The target is a signal transduction histidine kinase dimerisation/phosphoacceptor domain-containing protein from Blastopirellula.

Target sequence: MTADNGATSADAAARKEQLRQLGHDIKSYLGVVTMGFQALDGAKGDPEEFAELFGIIQEDGIKPLKQTVLDMVKLACEEE

Starting nanobody, numbered sequentially along its chain: EVQLVESGGGLVQAGGSLRLSCVASGIPISELSLAWYRQPPGNERDWVATILRGKAYYADSVKGRFTVSRDNAKNTLYLQMNSLEPEDTATYYCWDAVNEIWGQGTLVTVSS

This is the structural model for those sequences.
């Protein structure tokens, strides 16, 4: 069995940096979701603010989180 | 490693003002998801405020009196507290939601 034309030293460094950036992004989007839900409690008496926060949680939290998790899994499944 | 250190607490009379600071280290503050919490004596920690997508959000009990701001050059999150009430007496914490890291807290005591 032969190893694929796997990562060179430069490819390994590039993959490591990509993983670091994706991990950071995942944490950031989780932060948006977490803080967004916390702020929703403070917005119960303000329908406009409540709707704004709902949209932020969806568009700036959950949606990009899903994509970033998929990208992380794809990259992690590549040979190192 | 991300670390958070709060400062600026103290004793103040009702109606007074204080500015709290939360200094982050280990990562630029613009890349963290930071919030202010407070823990009144003998009670649970309560959410106070956060900045989310450039806009600040507040618990009902502090709206209009507290203002959150961020200084990226100093890597610091601020909480400007005006019109303080005895009910604002608490230890105030900075929290990073992503890494789930708390600062050690800074005590604010508001006398009647």
């Amino acid at each position: 069995m032969t190893a694929d034309n796997g990562a060179t030293s430069a490819d390994a460094a590039a993959r490591k940096e990509q993983l670091r950036q994706l991990g950071h992004d995942i944490k950031s989007y989780l932060g948006v979701v977490t803080m967004g839900f916390q702020a929703l409690d403070g917005a119960k008496g303000d329908p406009e603010e409540f709707a704004e926060l709902f949209g932020i949680i969806q568009e700036d939290g959950i949606k990009p989180l899903k994509q970033t998790v998929l990208d992380m899994v794809k990259l992690a499944c590549e040979e190192e | 490693e991300v670390q958070l250190v709060e400062s600026g607490g103290g004793l103040v009379q009702a109606g007074g003002s204080l500015r709290l600071s939360c200094v982050a280290s280990g990562i630029p503050i613009s890349e963290l998801s930071l919030a202010w919490y407070r823990q009144p004596p003998g009670n649970e920690r309560d959410w106070v405020a956060t900045i989310l997508r450039g806009k600040a959000y507040y618990a009902d009990s502090v709206k209009g009196r507290f203002t959150v701001s961020r200084d990226n050059a100093k890597n610091t999150l601020y909480l400007q507290m005006n019109s303080l009430e005895p009910e604002d007496t608490a230890t105030y914490y900075c929290w990073d939601a992503v890494n789930e890291i708390w600062g050690q807290g800074t005590l604010v005591t508001v006398s009647s």

All structures and effects on binding described here are a prediction model's estimates, plausible but not measured.

The first design carries V98I in the binder's CDR3 and comes out level with the starting design in the prediction. Val98 rests against target Ser28, and the longer isoleucine also reaches target Lys27. The added contact brings no evident advantage, so valine stays.

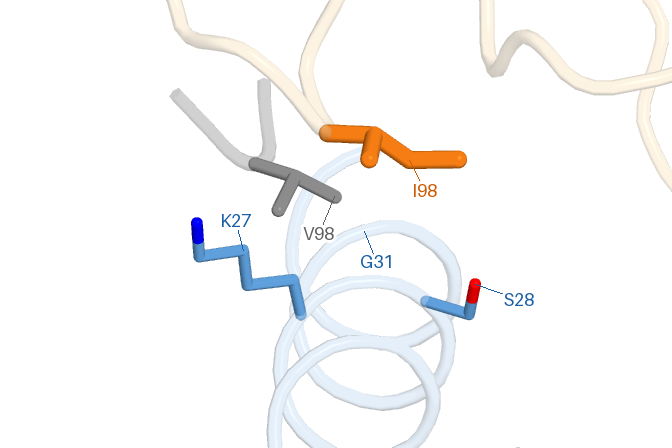
Close-up of V98I, with the old side chain in gray, the new one in orange and target Lys27, Ser28 and Gly31 in blue. These views use one predicted model apiece and draw its polar contacts as dashes; only those that persist from model to model count as bonds in the text.

K55N, in CDR2, is predicted to be harmless. Binder Lys55 lies against target Glu52 and forms a salt bridge with it, whereas asparagine offers a hydrogen bond to the same residue. A neutral polar partner appears to serve as well as a charged one, but with no gain the change is not kept.

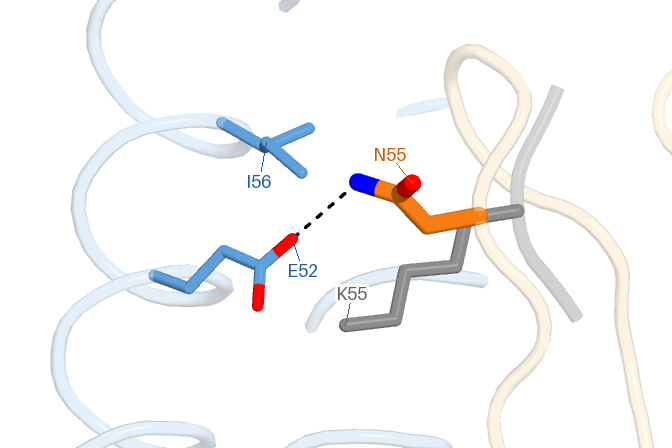
K55N beside target Glu52 and Ile56.

Y58S, also in CDR2, makes no appreciable difference to the prediction. Binder Tyr58 only grazes target Gly42, and serine has no consistent contact with the target. The ring probably contributes little to the interface, and the starting design remains the best so far.

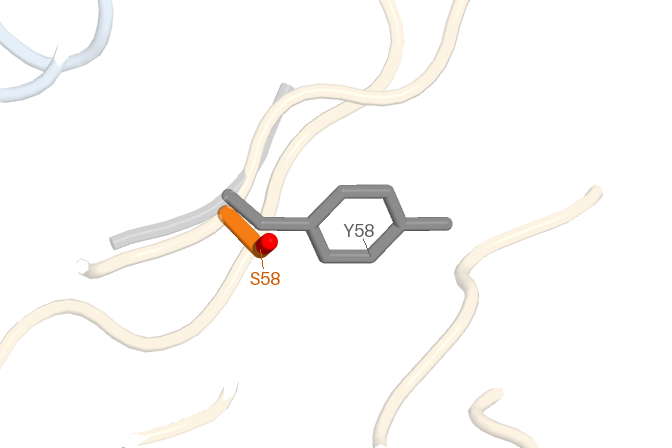
Y58S, with no target residue close enough to be drawn.

The double CDR2 change L52I/Y57E comes out behind in the prediction and is dropped. Binder Leu52 sits against a hydrophobic patch of target Val32, Met35 and Ile56, of which the differently branched isoleucine retains only Met35. Binder Tyr57 covers target Ala39, Glu49 and Leu53 and hydrogen-bonds to target Glu52. Glutamate still touches Ala39 and Leu53 but brings a negative charge close to that of Glu49. Poorer packing and charge repulsion are both plausible causes, and this design does not separate them.

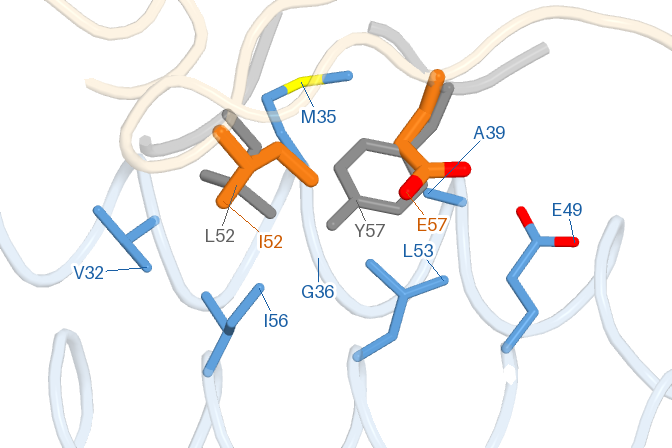
L52I/Y57E among target Val32, Met35, Ala39, Glu49, Leu53 and Ile56.

Y57M is predicted to be harmful. Methionine preserves the tyrosine's contacts with target Ala39, Glu49 and Leu53 but not its hydrogen bond to target Glu52. It also replaces a rigid ring with a flexible chain, so the result cannot be assigned to the missing bond. Tyrosine is retained.

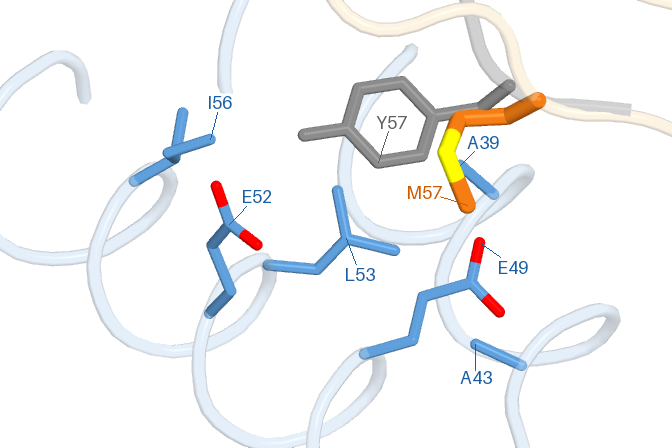
Y57M with target Ala39, Glu49, Glu52 and Leu53.

With R53T in CDR2, the design is predicted to do about as well as the best so far. Binder Arg53 lies along target Ile56 and Asp60 and forms a salt bridge with the latter, while the short threonine scarcely reaches either. That ion pair therefore seems dispensable, as is common where water competes for the charges. The change is not carried forward.

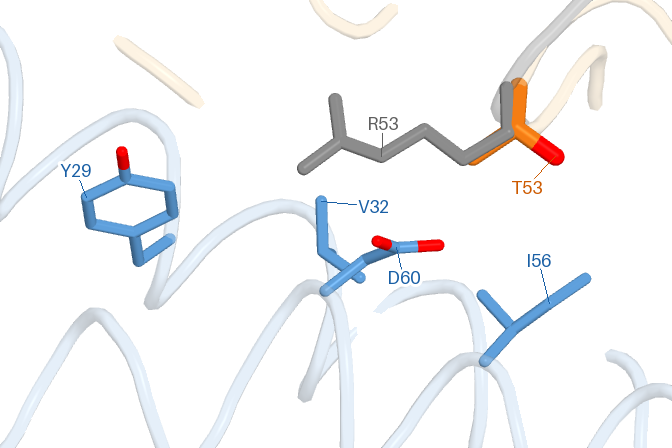
R53T near target Tyr29, Val32, Ile56 and Asp60.

L52E puts the design far behind in the prediction. With leucine, this binder position meets target Val32, Met35 and Ile56; with glutamate, the model cannot place the nanobody reliably, so there are no new contacts to interpret. A likely reason is the cost of pressing a charged group into a nonpolar patch. Leucine stays.

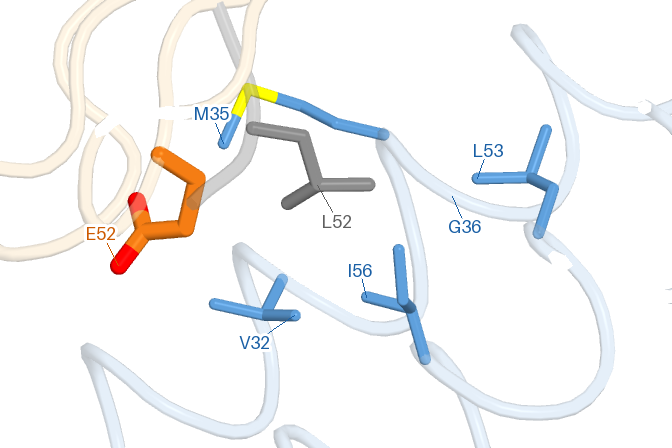
L52E with target Val32, Met35, Gly36, Leu53 and Ile56.

The design with Y57L falls behind in the prediction and is set aside. Leucine touches target Ala39 and Leu53 but loses the contact with target Glu49 and the hydrogen bond to target Glu52. Elsewhere, binder Arg53 gives up its salt bridge to target Asp60, and binder Lys63 its hydrogen bond to the backbone of target Gly42. In return, the backbone of binder Glu31 bonds to target His24, and binder Lys55 meets target Ile56. These scattered differences suggest that the nanobody settles in a less favorable position.

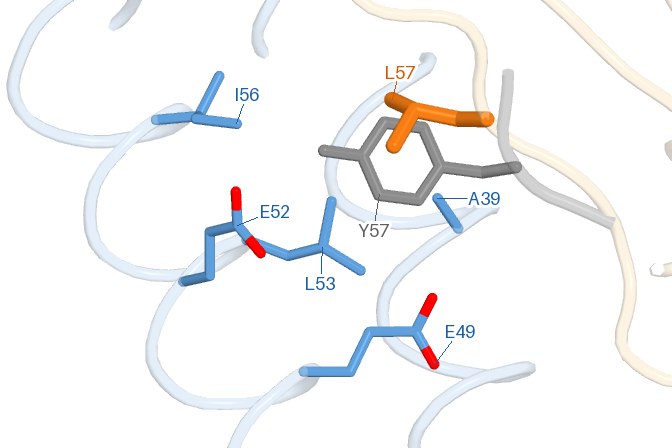
Y57L with target Ala39, Glu49, Glu52, Leu53 and Ile56.

L52S is predicted to be very harmful and is also discarded. The leucine's fit against target Val32, Met35 and Ile56 again gives way to a complex with no dependable arrangement. Serine is small and uncharged, so the problem it shares with glutamate is probably the loss of a hydrophobic side chain that fills the patch.

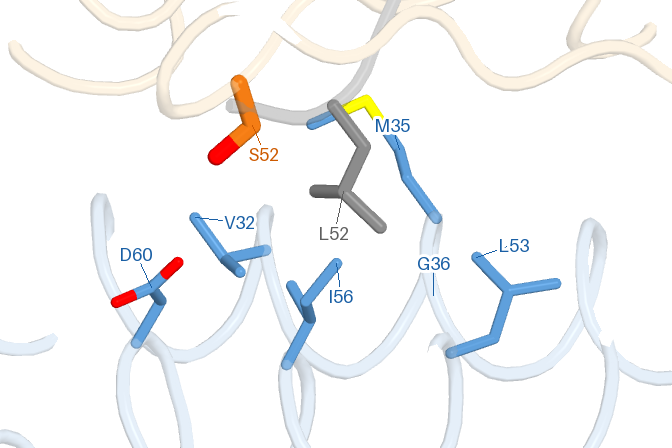
L52S with target Val32, Met35, Gly36, Leu53, Ile56 and Asp60.

I27M/R53K, spanning CDR1 and CDR2, comes out ahead in the prediction and becomes the best design so far. Binder Ile27 has no stable contact with the target, whereas methionine just brushes target His24. At binder position 53, lysine reproduces the arginine's contacts with target Ile56 and Asp60, including the salt bridge. These small differences do not clearly explain the gain, and neither change can be credited alone.

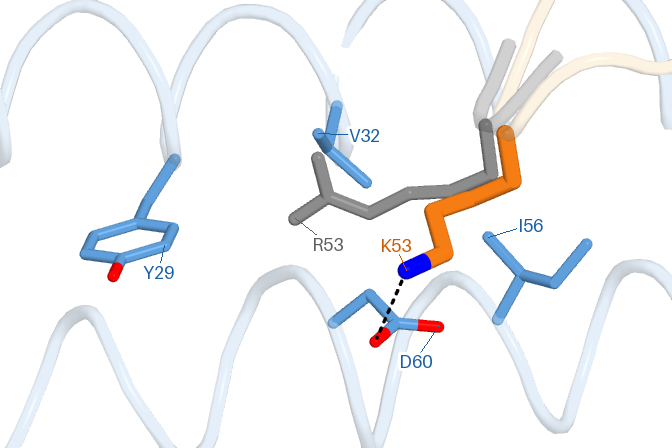
R53K near target Tyr29, Val32, Ile56 and Asp60.

Adding S33V in CDR1 is predicted to be helpful. Binder Ser33 touches target Gly31, and valine extends that contact to target Met35. The hydrogen bond from binder Tyr57 to target Glu52, seen in the starting design, also reappears. Glycine leaves an open spot on a helix surface, and valine's methyl groups plausibly cover it and the nearby methionine better than a hydroxyl does. I27M/S33V/R53K is now the best design so far.

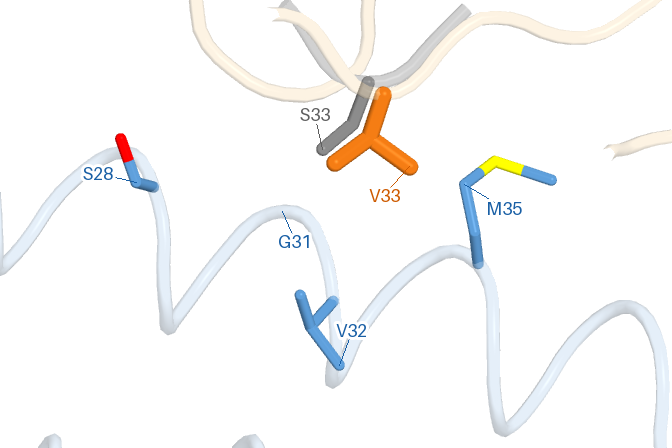
S33V facing target Ser28, Gly31, Val32 and Met35.

On this background, V98I comes out behind in the prediction and is not kept. Valine now touches both target Lys27 and Ser28, so isoleucine adds no new partner. Meanwhile, binder Met27 loses touch with target His24, and binder Ala97 with target Gly31. The extra bulk, tolerated in the starting design, may here nudge the loops away from the helix.

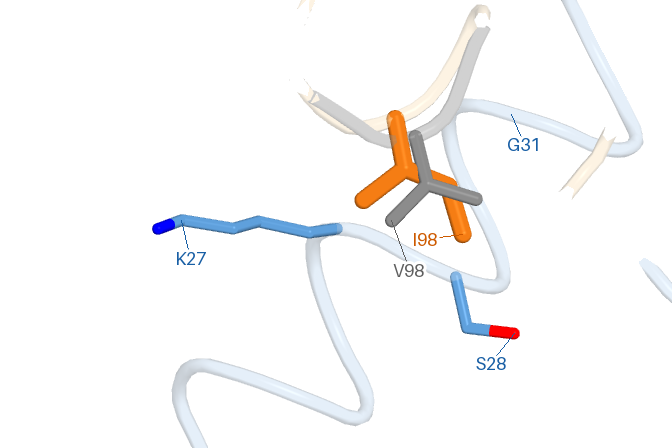
V98I facing target Lys27, Ser28 and Gly31.

V98T moves the design ahead in the prediction. Threonine is close to valine in size and keeps its contacts with target Lys27 and Ser28. Nearby, the backbone of binder Glu31 gains hydrogen bonds to target His24 and Ser28, and binder Asn99 bonds to target Lys27, although binder Trp95 parts from target Met35 and binder Ala97 from target Gly31. A compact polar residue may suit this polar stretch of helix and let its neighbors settle into hydrogen bonds. The change joins the best design so far.

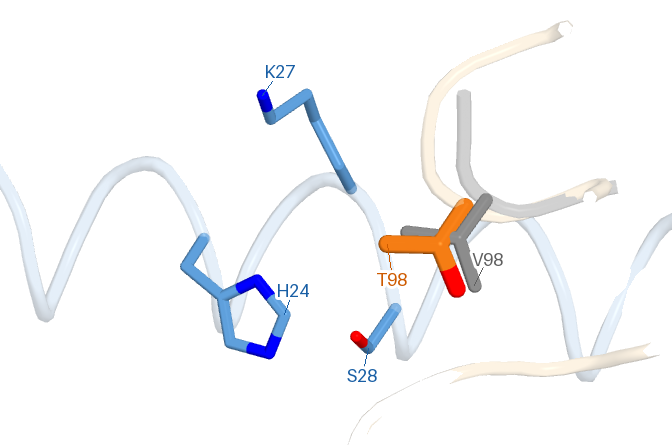
V98T facing target His24, Lys27 and Ser28.

Y58S, applied to the updated design, is predicted to be harmless. The faint contact between binder Tyr58 and target Gly42 disappears, and binder Asp60 comes to rest against that glycine. The position again looks peripheral, and tyrosine stays in place.

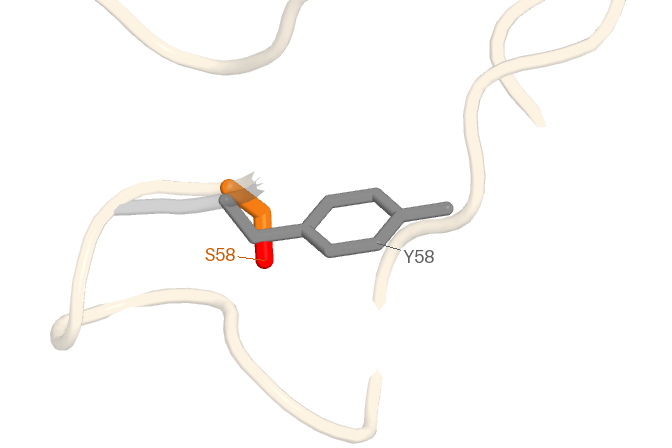
Y58S, with no target residue near enough to appear.

L52K leaves the design far behind in the prediction and is rejected. In the best design so far, binder Leu52 nestles against target Val32 and Met35, but with lysine the model finds no convincing way to seat the nanobody. Negative, neutral polar and positive replacements all fare very poorly, which points to a need for hydrophobic packing here.

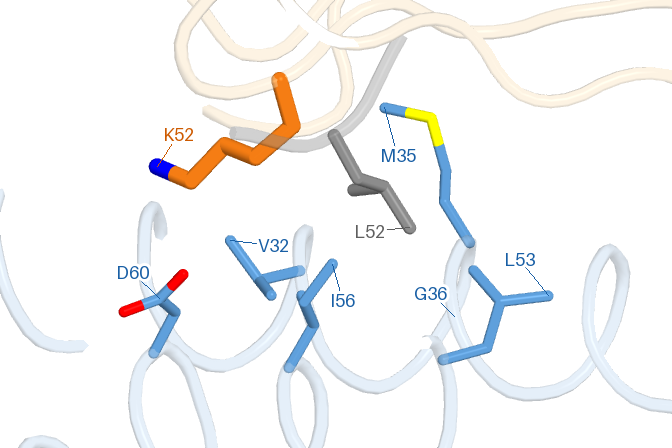
L52K with target Val32, Met35, Gly36, Leu53, Ile56 and Asp60.

The Y57S design draws level with the best so far in the prediction and is not adopted. Serine only skims target Ala39, Glu49 and Leu53 and lacks the tyrosine's hydrogen bond to target Glu52. Binder Lys55 gains contacts with target Leu53 and Ile56, while binder Lys53 loses its contact with target Ile56 and its salt bridge to target Asp60. The lysine's new packing may compensate, or the accumulated changes may make position 57 less important. The contacts do not settle why serine is tolerated here when methionine and leucine are not in the starting design.

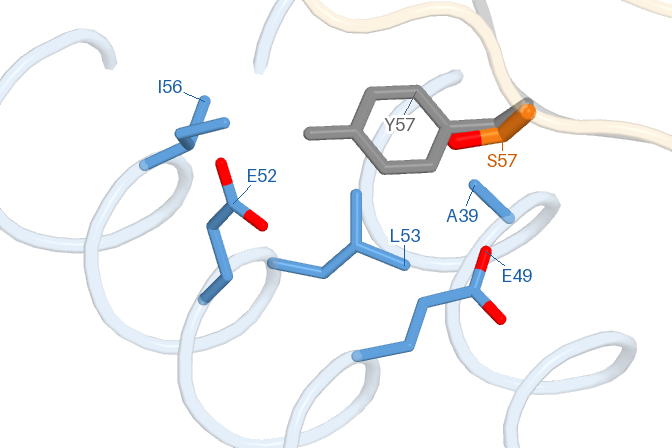
Y57S with target Ala39, Glu49, Glu52, Leu53 and Ile56.

K55N on the current background is predicted to be neutral, and lysine is retained. As before, the packing and salt bridge with target Glu52 are exchanged for a hydrogen bond. The agreement between the two backgrounds suggests that this position does not require a positive charge.

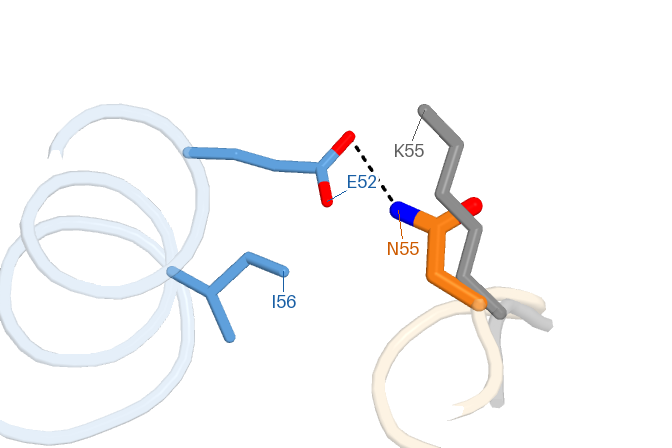
K55N next to target Glu52 and Ile56.

Y57W comes out neither ahead nor behind in the prediction. Tryptophan covers target Ala39, Glu49 and Leu53, as tyrosine does, and spreads onto target Glu52 and Ile56. However, the hydrogen bond to Glu52 is gone, and binder Lys55 no longer lies against that residue. The gains and losses may cancel, and tyrosine stays.

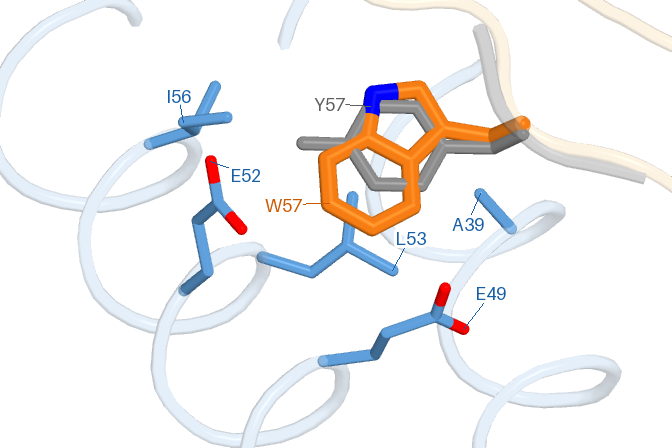
Y57W with target Ala39, Glu49, Glu52, Leu53 and Ile56.

The best design overall is I27M/S33V/R53K/V98T. It comes out far ahead of the starting design in the prediction, and its interface is modelled with confidence.

Final sequence: EVQLVESGGGLVQAGGSLRLSCVASGMPISELVLAWYRQPPGNERDWVATILKGKAYYADSVKGRFTVSRDNAKNTLYLQMNSLEPEDTATYYCWDATNEIWGQGTLVTVSS

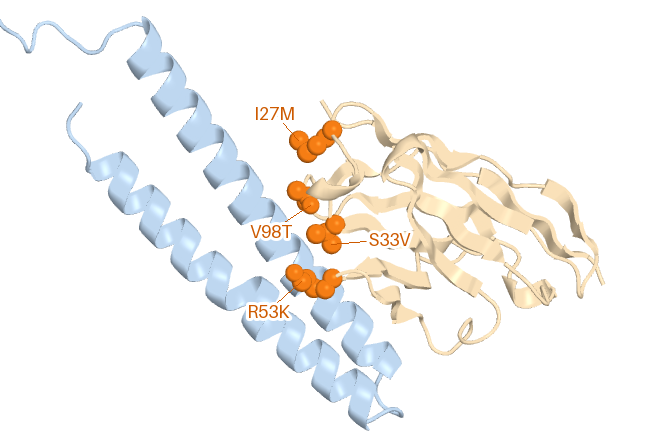
The whole final complex, with the target in pale blue, the binder in pale orange and the side chains of I27M/S33V/R53K/V98T as orange spheres.

The predictions favor a binder that covers the hydrophobic helical surface around target Gly31, Val32 and Met35. Binder Leu52 is the most sensitive position tested, and valine is preferred to serine at binder position 33. Binder Ala35, Tyr37, Thr50 and Ala97 also surround target Met35, binder Trp47 rests on target Gln38 and Ala39, and binder Lys63 engages target Gly42 and Glu49, although none of these binder positions is tested by substitution.

Toward target His24, Lys27 and Ser28, the predictions favor a small polar threonine at binder position 98, accompanied by hydrogen bonds from binder Asn99 and the backbone of binder Glu31. Binder Met27 and Lys53 are favored as a pair, with their separate effects unknown. The salt bridges to target Glu52 and Asp60 each appear dispensable, and binder position 58 seems to matter little. Tyrosine suits binder position 57, with tryptophan and serine predicted to do about as well in the final background. The choices the predictions argue against are, above all, a charged or polar residue at binder position 52, followed by methionine or leucine at 57 and the L52I/Y57E pair, all three tested on the starting design, and isoleucine at 98 once the other favored changes are in place.